# Side-chain requirements for antibody binding to an N-acetyltransferase domain

A surface that intersperses charged and hydroxyl-bearing side chains with nonpolar ones poses a chemical problem: a binder must cover the nonpolar groups without stranding the polar ones. An antibody Fv was varied against such a site on an N-acetyltransferase domain-containing protein from *Priestia koreensis*. All structures and outcomes, whether gains, losses or ties, were estimated by computation and not measured.

Target sequence: MQSIHSSLDYFITTDQELFDQSFICDYLHNTSYWAKGRPYDVIQKSIHNSLSFGLFKGSPSNKKQVGFARLVTDQATFAYLADVFVVEVERGQGLGKWMVETVLTHPEISDIKRVMLVTNDAHDLYAQFGFTSLATPEKVMELKRQRP

Starting Fv: VH: QVQLVQSGGEVKKPGASVKVSCKASGYNIKQHPISWVRQAPGQGLEWMGWIKPLIGETNYEQKFQGRVTMTTDTSTGTAYMELRSLTSDDTAVYYCAREARNYIVYYGNNGLDVWGQGTTVTVSS VL: DIQLTQSPDSLAVSLGERATINCKSSQSLYRNAVEKYAIAWYQQKPGQPPKLLIYWASTRASGVPDRFSGSGSGTDFTLTISSLQAEDVAVYYCQQYYDYPYTFGGGTKVDIK

Predicted starting complex, target first:
């Protein structure tokens, strides 16, 4: 799948052969607040086992990766949106919003009844797409493990 | 079958407003922006703006900015275009048209592939 | 705003002959992310809405007969009807979707000679 921006020279693809793996790993490991310190092999495994979206400036033949998102999903009943970012120098052009739009309109995702995410600071962005706080948060449980 | 069905023609006086409806069926309205295009008698096509039904985001052509409002009701699959402060220059056929989203080629603007039948708006004293 | 100039304004062609319609843009329509030109062609018959024929300069829309083809690059684009049929009598419009506002050419009326 390839999505094109309506007016800017950016595209989004799910073709992982086009991904800059080093770029994604460096950003999540060094820059993200939620994945700081995550091992590169764990990041790579998560990319491969997710429906992953790369955001690129330019064209397929002359591209620079500037963002990423991934869905943990069976493409039928549930999806979890994770690791969404746009590099700081590319923010302010609506690219993050466009990436979320692209994710939610993906043909294999658009009919899924439940899409979940966790965010510290992007509530206003996701609210535009109909995300809300959990209606019954007491029904959601987690198992937290400490890092060795 | 994908189709767009518009509300019927209207006759209005100068200074009034008109609201044209466009009911979509046969596809997921949230996946396709809807453009509004008008055509005055004997004239060419004029793009007025679009709306993205997923979140209600709009983009209006500058000459209509401040006089046009585009909305959607995703529960009924209906898009609306309201044009205010009508003059005789607004006499035209008004079309809604969806942007094609071709998952095989490019998921983006691939032209306006489905058009409503048109709504004639006549503005006369 | 991007201006599109169509030529000729009208054209009469014998049945079975080639019709050629030109559209010139005031600037390049090349979309780097697609590596194609953001221009479409529409057919409009009297009393009907426009019908999409061609998008991305040369890609034929679903259900459009093979006799319709689009070509061009840079600022110069062409719609060709290789063998005109009676049902092809219409007004033809080019449209750019490279940048806002989207704009149409002035139209070319095609008739049978």
């Amino acid at each position: 799948m390839q999505s094109i921006h309506s007016s800017l020279d950016y595209f989004i693809t799910t073709d992982q052969e086009l991904f800059d793996q080093s770029f994604i790993c460096d950003y999540l490991h060094n820059t993200s607040y939620w994945a700081k310190g995550r091992p590169y092999d764990v990041i790579q495994k998560s990319i491969h086992n997710s429906l992953s979206f790369g955001l690129f400036k330019g064209s397929p033949s002359n591209k620079k990766q500037v963002g990423f998102a991934r869905l943990v999903t069976d493409q039928a009943t549930f999806a979890y949106l994770a690791d969404v970012f746009v590099v700081e120098v590319e923010r302010g052009q609506g690219l993050g919003k466009w990436m979320v739009e692209t994710v939610l309109t993906h043909p294999e995702i658009s009919d899924i009844k439940r899409v979940m995410l966790v965010t510290n600071d992007a509530h206003d962005l996701y609210a535009q797409f109909g995300f809300t706080s959990l209606a019954t948060p007491e029904k959601v449980m987690e198992l937290k493990r400490q890092r060795p | 079958q994908v189709q767009l069905v518009q509300s019927g023609g209207e006759v209005k006086k100068p200074g009034a407003s008109v609201k044209v409806s466009c009911k979509a069926s046969g596809y997921n309205i949230k996946q396709h922006p809807i453009s509004w295009v008008r055509q005055a008698p004997g004239q060419g096509l004029e793009w007025m703006g679009w709306i993205k039904p997923l979140i209600g985001e709009t983009n209006y052509e500058q000459k209509f900015q401040g006089r046009v409002t585009m909305t959607t009701d995703t529960s009924t699959g209906t898009a609306y275009m309201e044009l205010r402060s009508l003059t005789s220059d607004d006499t035209a056929v008004y079309y809604c048209a969806r942007e094609a989203r071709n998952y095989i080629v490019y998921y983006g603007n691939n032209g306006l592939d489905v058009w409503g039948q048109g709504t004639t708006v006549t503005v006369s004293s | 705003d991007i201006q599109l100039t169509q030529s000729p304004d009208s054209l009469a062609v014998s049945l079975g002959e080639r019709a050629t319609i030109n559209c010139k843009s005031s600037q390049s329509l090349y979309r780097n992310a697609v590596e194609k030109y953001a221009i479409a062609w529409y057919q409009q018959k009297p009393g009907q809405p426009p019908k999409l024929l061609i998008y991305w300069a040369s890609t034929r829309a679903s259900g459009v007969p093979d006799r319709f083809s689009g070509s061009g690059s840079g600022t110069d684009f062409t719609l060709t009807i290789s063998s005109l049929q009676a049902e092809d009598v219409a007004v033809y419009y080019c449209q750019q979707y490279y940048d806002y506002p989207y704009t149409f050419g002035g139209g070319t009326k095609v008739d049978i000679k």

Residues were numbered sequentially along each chain, not by an antibody convention. Each trial was compared with the template, meaning the best design up to that point.

## CDR-H3 and the target's N-terminus

In the first trial, heavy-chain Tyr103Phe was predicted to be harmless. Both rings rested against target Pro107, suggesting that the hydroxyl contributed little.

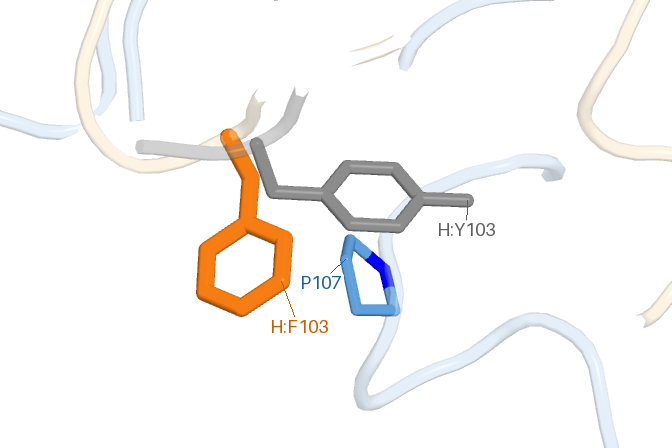
Heavy-chain Tyr103Phe beside target Pro107, with the old side chain gray, the new one orange and target residues blue. These views use one predicted model apiece and draw its polar contacts as dashes; the discussion ignores those that don't recur across predictions.

Heavy-chain Tyr107Thr also ranked about level with the template. Tyrosine had touched target Met1, Ser3 and Thr105 and paired with the backbone of Gln2 and Ile4. Threonine lost the reach to Thr105 but hydrogen-bonded to Gln2 and Ser3, which perhaps compensated.

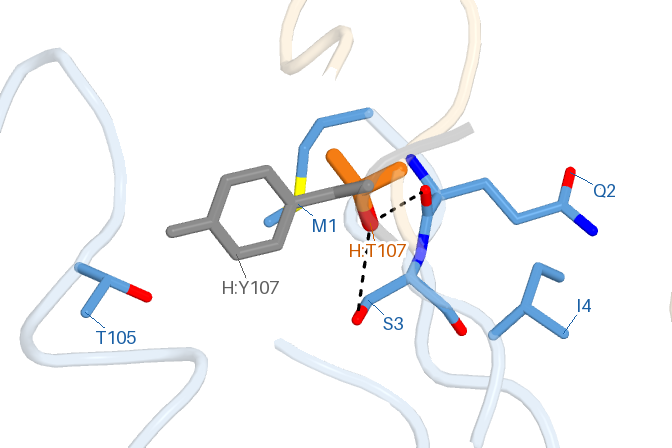
Heavy-chain Tyr107Thr with target Met1, Gln2, Ser3, Ile4 and Thr105.

Heavy-chain Tyr107Val/light-chain Asn32Lys was computed to be neutral. Valine preserved the backbone pairing with target Gln2 and Ile4, which needs no aromatic ring, while lysine gave up a side-chain hydrogen bond to target Asp9. The starting design remained the template.

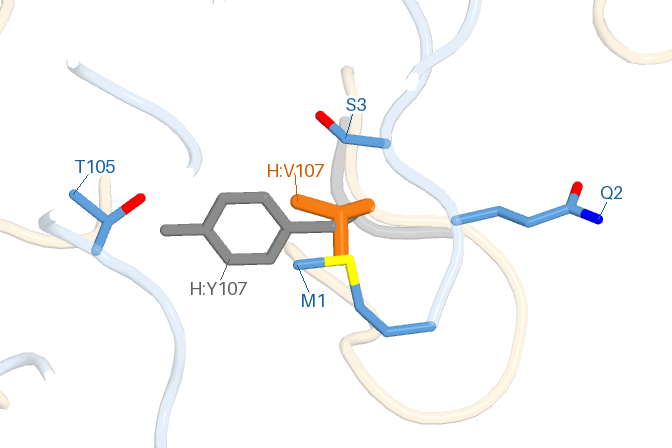
Heavy-chain Tyr107Val with target Met1, Gln2, Ser3 and Thr105.

## The helix around target Glu101 and its neighboring loop

Heavy-chain Leu54Pro/light-chain Tyr102Phe ranked worse. The leucine had lain against target Glu101 and Phe129, whereas the tyrosine only grazed target Ser6. Proline may have distorted CDR-H2, but the complex could not be modelled reliably, leaving the cause open.

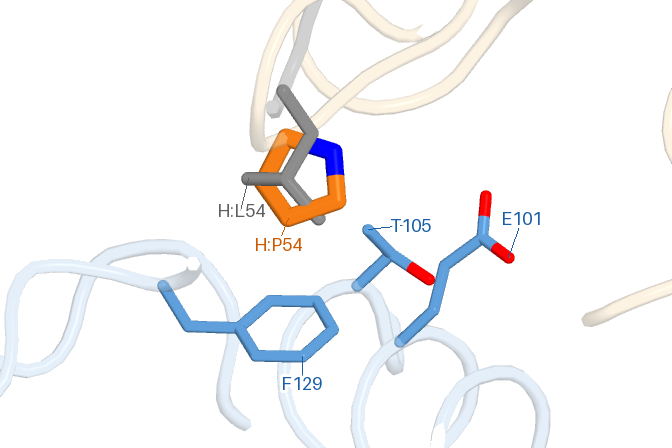
Heavy-chain Leu54Pro with target Glu101, Thr105 and Phe129.

Heavy-chain Lys30Ile/light-chain Asn32Lys was predicted to bind more tightly and became the template. Heavy-chain Lys30 had scarcely reached target Thr105; isoleucine settled against target Ser110, and heavy-chain Leu54 extended its contacts to target Leu104 and Thr105. Light-chain Lys32 retained a backbone hydrogen bond to target Asp9. Its earlier appearance in a neutral pair hinted that isoleucine mattered more, although neither was tested alone.

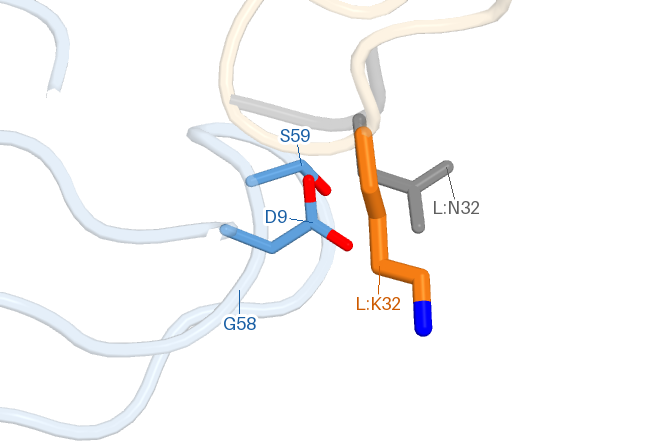
Light-chain Asn32Lys with target Asp9, Gly58 and Ser59.

Heavy-chain Lys52Glu/Asn102Met ranked far worse. Lysine had formed a salt bridge with target Glu101, while asparagine merely brushed target Gln2. Repulsion between the two glutamates was a plausible cause, but no dependable structure emerged and the replacements were not separated.

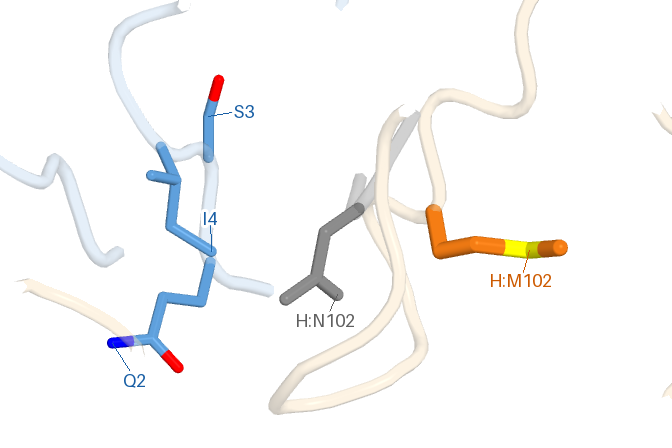
Heavy-chain Asn102Met with target Gln2, Ser3 and Ile4.

## The strand around target Ile12 and the flanking contacts

Heavy-chain Tyr106Val was predicted to boost binding greatly and was carried forward. In the template, tyrosine had made no persistent contact. The Fv now shifted, and valine paired backbone to backbone with target Ile12 while touching target Thr102. Heavy-chain Ile104 gained a backbone hydrogen bond to target Thr13, and heavy-chain Tyr107 met target Phe11. A compact, β-branched residue suits extended backbone and probably let the loop lie along this strand.

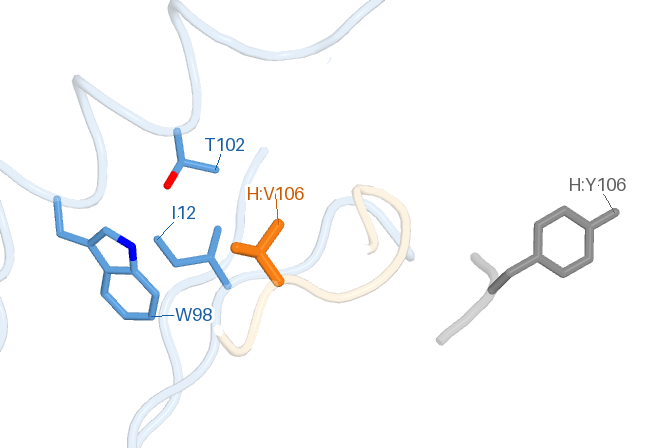
Heavy-chain Tyr106Val with target Ile12, Trp98 and Thr102, the old binder laid onto the new pose.

Heavy-chain Gln31Lys/Ile104Glu was computed to be strongly unfavorable. Lysine lost glutamine's hydrogen bond to target Ser110 and its contact with target Pro107, and glutamate lost the backbone bond to target Thr13. The Fv moved and the pairing with target Ile12 disappeared. Either new charge could have been responsible.

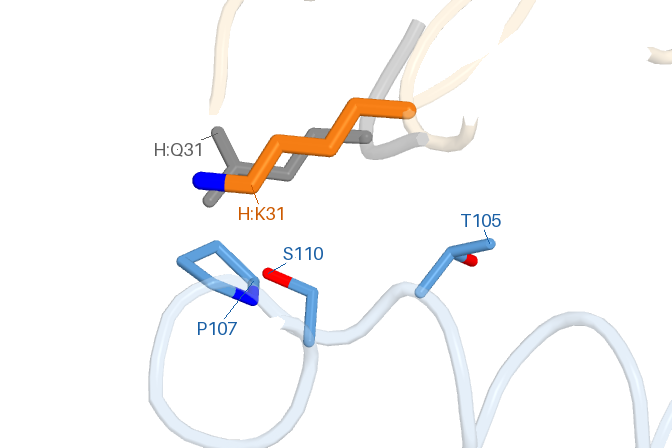
Heavy-chain Gln31Lys with target Thr105, Pro107 and Ser110.

Light-chain Tyr98Val was predicted to bind more weakly. Tyrosine's backbone had hydrogen-bonded to target Ser6, which valine only skimmed. Because the lost bond involved the backbone, the side chain presumably acted indirectly, by positioning CDR-L3.

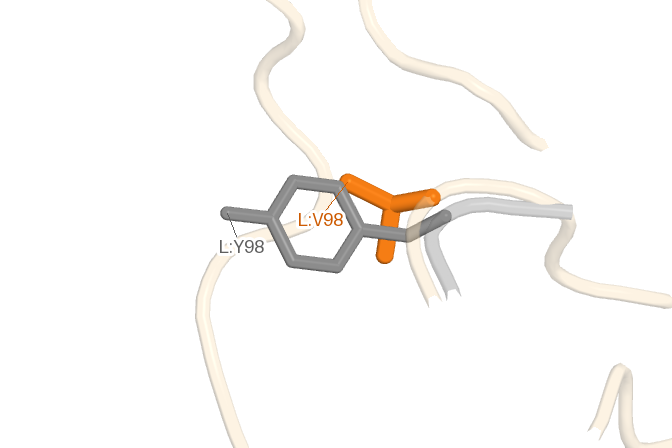
Light-chain Tyr98Val, with no target residue close enough to be drawn.

Heavy-chain Ile30Pro/Tyr107Arg ranked much worse. Proline relinquished the contact with target Ser110, and nearby heavy-chain Asn28 lost its hydrogen bonds to target Ser110 and Asp111. As the Fv shifted, arginine exchanged target Phe11 and Pro60 for the N-terminal residues and Thr105, much like the starting tyrosine. Its extensive hydrogen bonding did not rescue the pair.

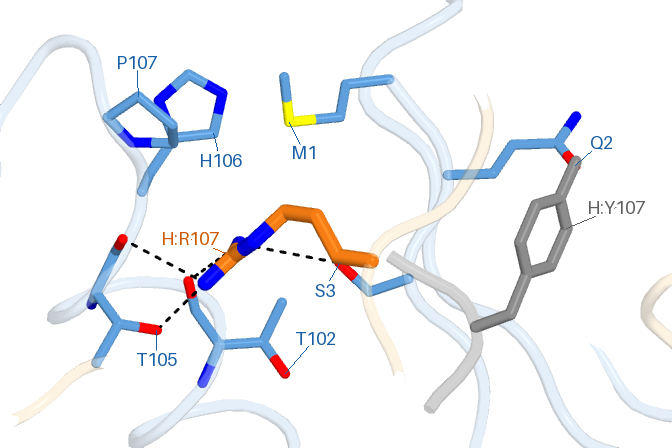
Heavy-chain Tyr107Arg with target Met1, Gln2, Ser3, Thr102, Thr105, His106 and Pro107, the old binder laid onto the new pose.

Heavy-chain Leu54Ala/light-chain Tyr98Met was predicted to diminish binding sharply. Alanine was apparently too short to cover target Glu101, Leu104, Thr105 and Phe129 as leucine had. Methionine, like valine before it, lost the bond to target Ser6, so both replacements were suspect. The Fv also slipped from its pairing with target Ile12.

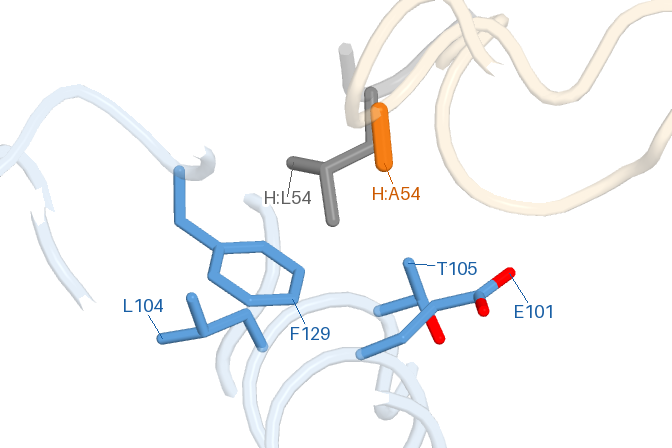
Heavy-chain Leu54Ala with target Glu101, Leu104, Thr105 and Phe129.

## Target Trp98 and the helix face around Thr105

Heavy-chain Gly108Arg/light-chain Arg31Thr was predicted to be helpful and became the template. Glycine had lacked lasting contacts, but the new arginine hydrogen-bonded to target Ser7 and lay against target Trp98, whose ring suits a flat, cationic guanidinium group. The light-chain arginine had itself engaged target Ser7, so the shorter threonine may have made room. Heavy-chain Glu57 also gained a salt bridge with target Lys97. Neither replacement could be credited alone.

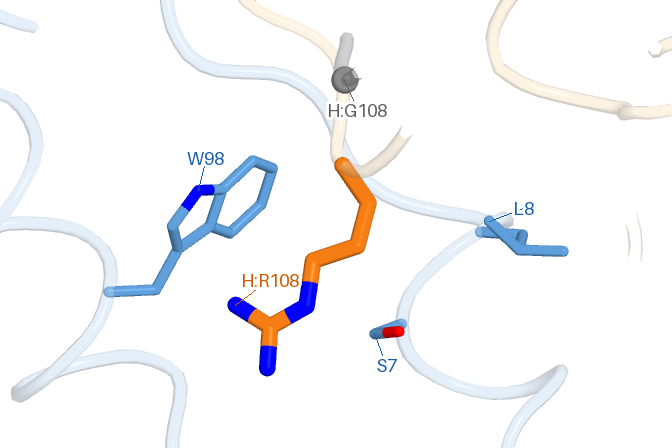
Heavy-chain Gly108Arg with target Ser7, Leu8 and Trp98.

On this template, heavy-chain Tyr103Phe again left the ranking essentially unchanged and was not retained. The ring still met target Pro107 without the hydroxyl.

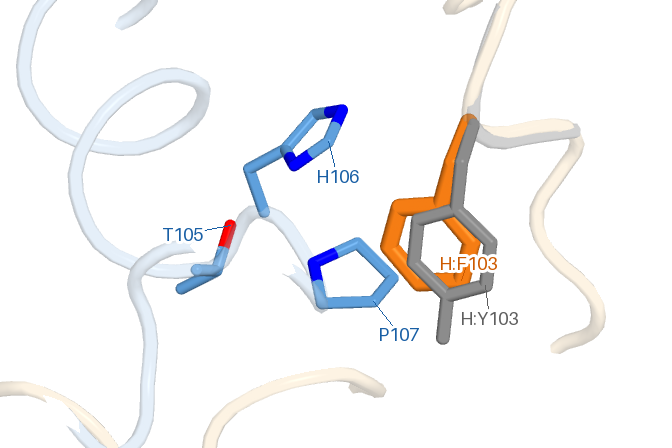
Heavy-chain Tyr103Phe with target Thr105, His106 and Pro107.

Heavy-chain Arg101Trp/light-chain Tyr100Pro was computed to be unfavorable. Arginine had hydrogen-bonded to target Thr105 and to the backbone of Thr102 and Thr105, while tyrosine had covered target Ile4. Neither new residue held a steady contact, so polar and nonpolar interactions were lost together.

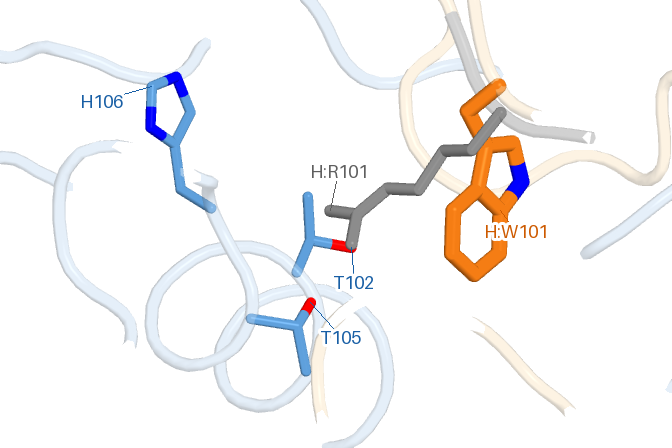
Heavy-chain Arg101Trp with target Thr102, Thr105 and His106.

Heavy-chain Leu54Glu/Tyr103Ser was predicted to be very harmful. Glutamate made only glancing contact with target Leu104, Thr105 and Phe129, a largely nonpolar patch beside Glu101 that would be expected to disfavor an acid. Serine, lacking a ring, lost target Pro107. Their separate costs were unknown.

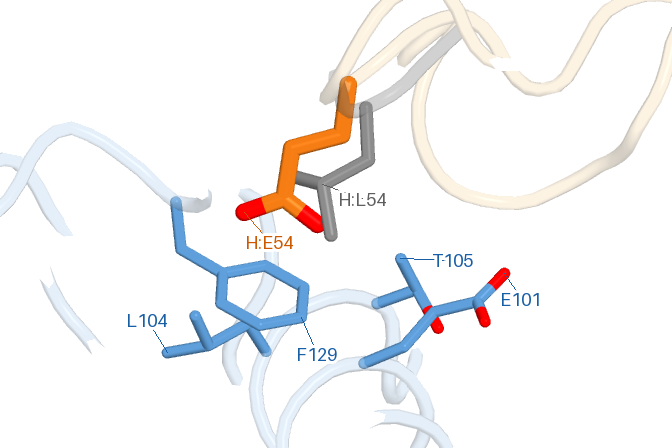
Heavy-chain Leu54Glu with target Glu101, Leu104, Thr105 and Phe129.

Heavy-chain Lys52His was predicted to bind far more weakly. Histidine, which is mostly uncharged at neutral pH, offered target Glu101 a hydrogen bond in place of lysine's salt bridge. A new bridge from heavy-chain Arg101 to that glutamate did not make up the loss. Consistent with the glutamate variant, this suggested a need for positive charge at heavy-chain position 52.

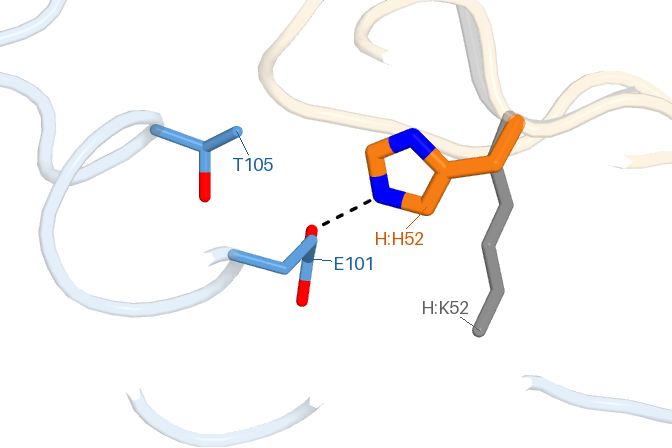
Heavy-chain Lys52His with target Glu101 and Thr105.

Heavy-chain Arg101Lys/light-chain Tyr98Leu ranked worse. Lysine kept the charge and a hydrogen bond to target Thr105 but lacked the branched guanidinium that had also reached the target backbone. Leucine preserved tyrosine's contact with target Leu8 but not His5, so either replacement could have contributed.

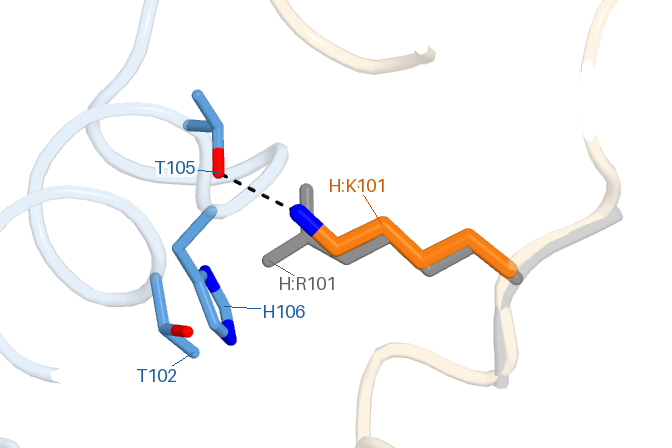
Heavy-chain Arg101Lys with target Thr102, Thr105 and His106.

## What the target wants from a binder

The best design carried heavy-chain Lys30Ile/Tyr106Val/Gly108Arg and light-chain Arg31Thr/Asn32Lys. It ranked far better than the start, and its interface was predicted with confidence.

Final Fv: VH: QVQLVQSGGEVKKPGASVKVSCKASGYNIIQHPISWVRQAPGQGLEWMGWIKPLIGETNYEQKFQGRVTMTTDTSTGTAYMELRSLTSDDTAVYYCAREARNYIVVYRNNGLDVWGQGTTVTVSS VL: DIQLTQSPDSLAVSLGERATINCKSSQSLYTKAVEKYAIAWYQQKPGQPPKLLIYWASTRASGVPDRFSGSGSGTDFTLTISSLQAEDVAVYYCQQYYDYPYTFGGGTKVDIK

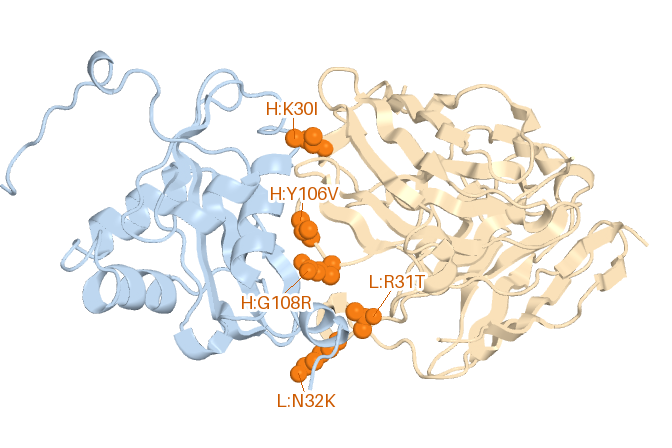
The whole final complex, with the target pale blue, the binder pale orange and side chains that differ from the start as orange spheres.

The predictions favored a CDR-H3 paired with the target strand at Ile12, with compact valine at heavy-chain position 106. Single replacements also supported lysine at heavy-chain 52 opposite target Glu101, tyrosine over valine at light-chain 98, and either tyrosine or phenylalanine at heavy-chain 103 against target Pro107.

Paired replacements gave less certain support to leucine at heavy-chain 54 over target Leu104 and Phe129, and to isoleucine at heavy-chain 30 and glutamine at 31 beside target Ser110. The same held for heavy-chain arginines at 101, bonding to target Thr102 and Thr105, and at 108, against target Ser7 and Trp98, the latter accompanied by threonine at light-chain 31.

The predictions argued against removing the positive charge at heavy-chain 52 or the ring at light-chain 98. More tentatively, they disfavored acids at heavy-chain 54 and 104, a small side chain at heavy-chain 54 or 103, and prolines at the contacting loop positions tried.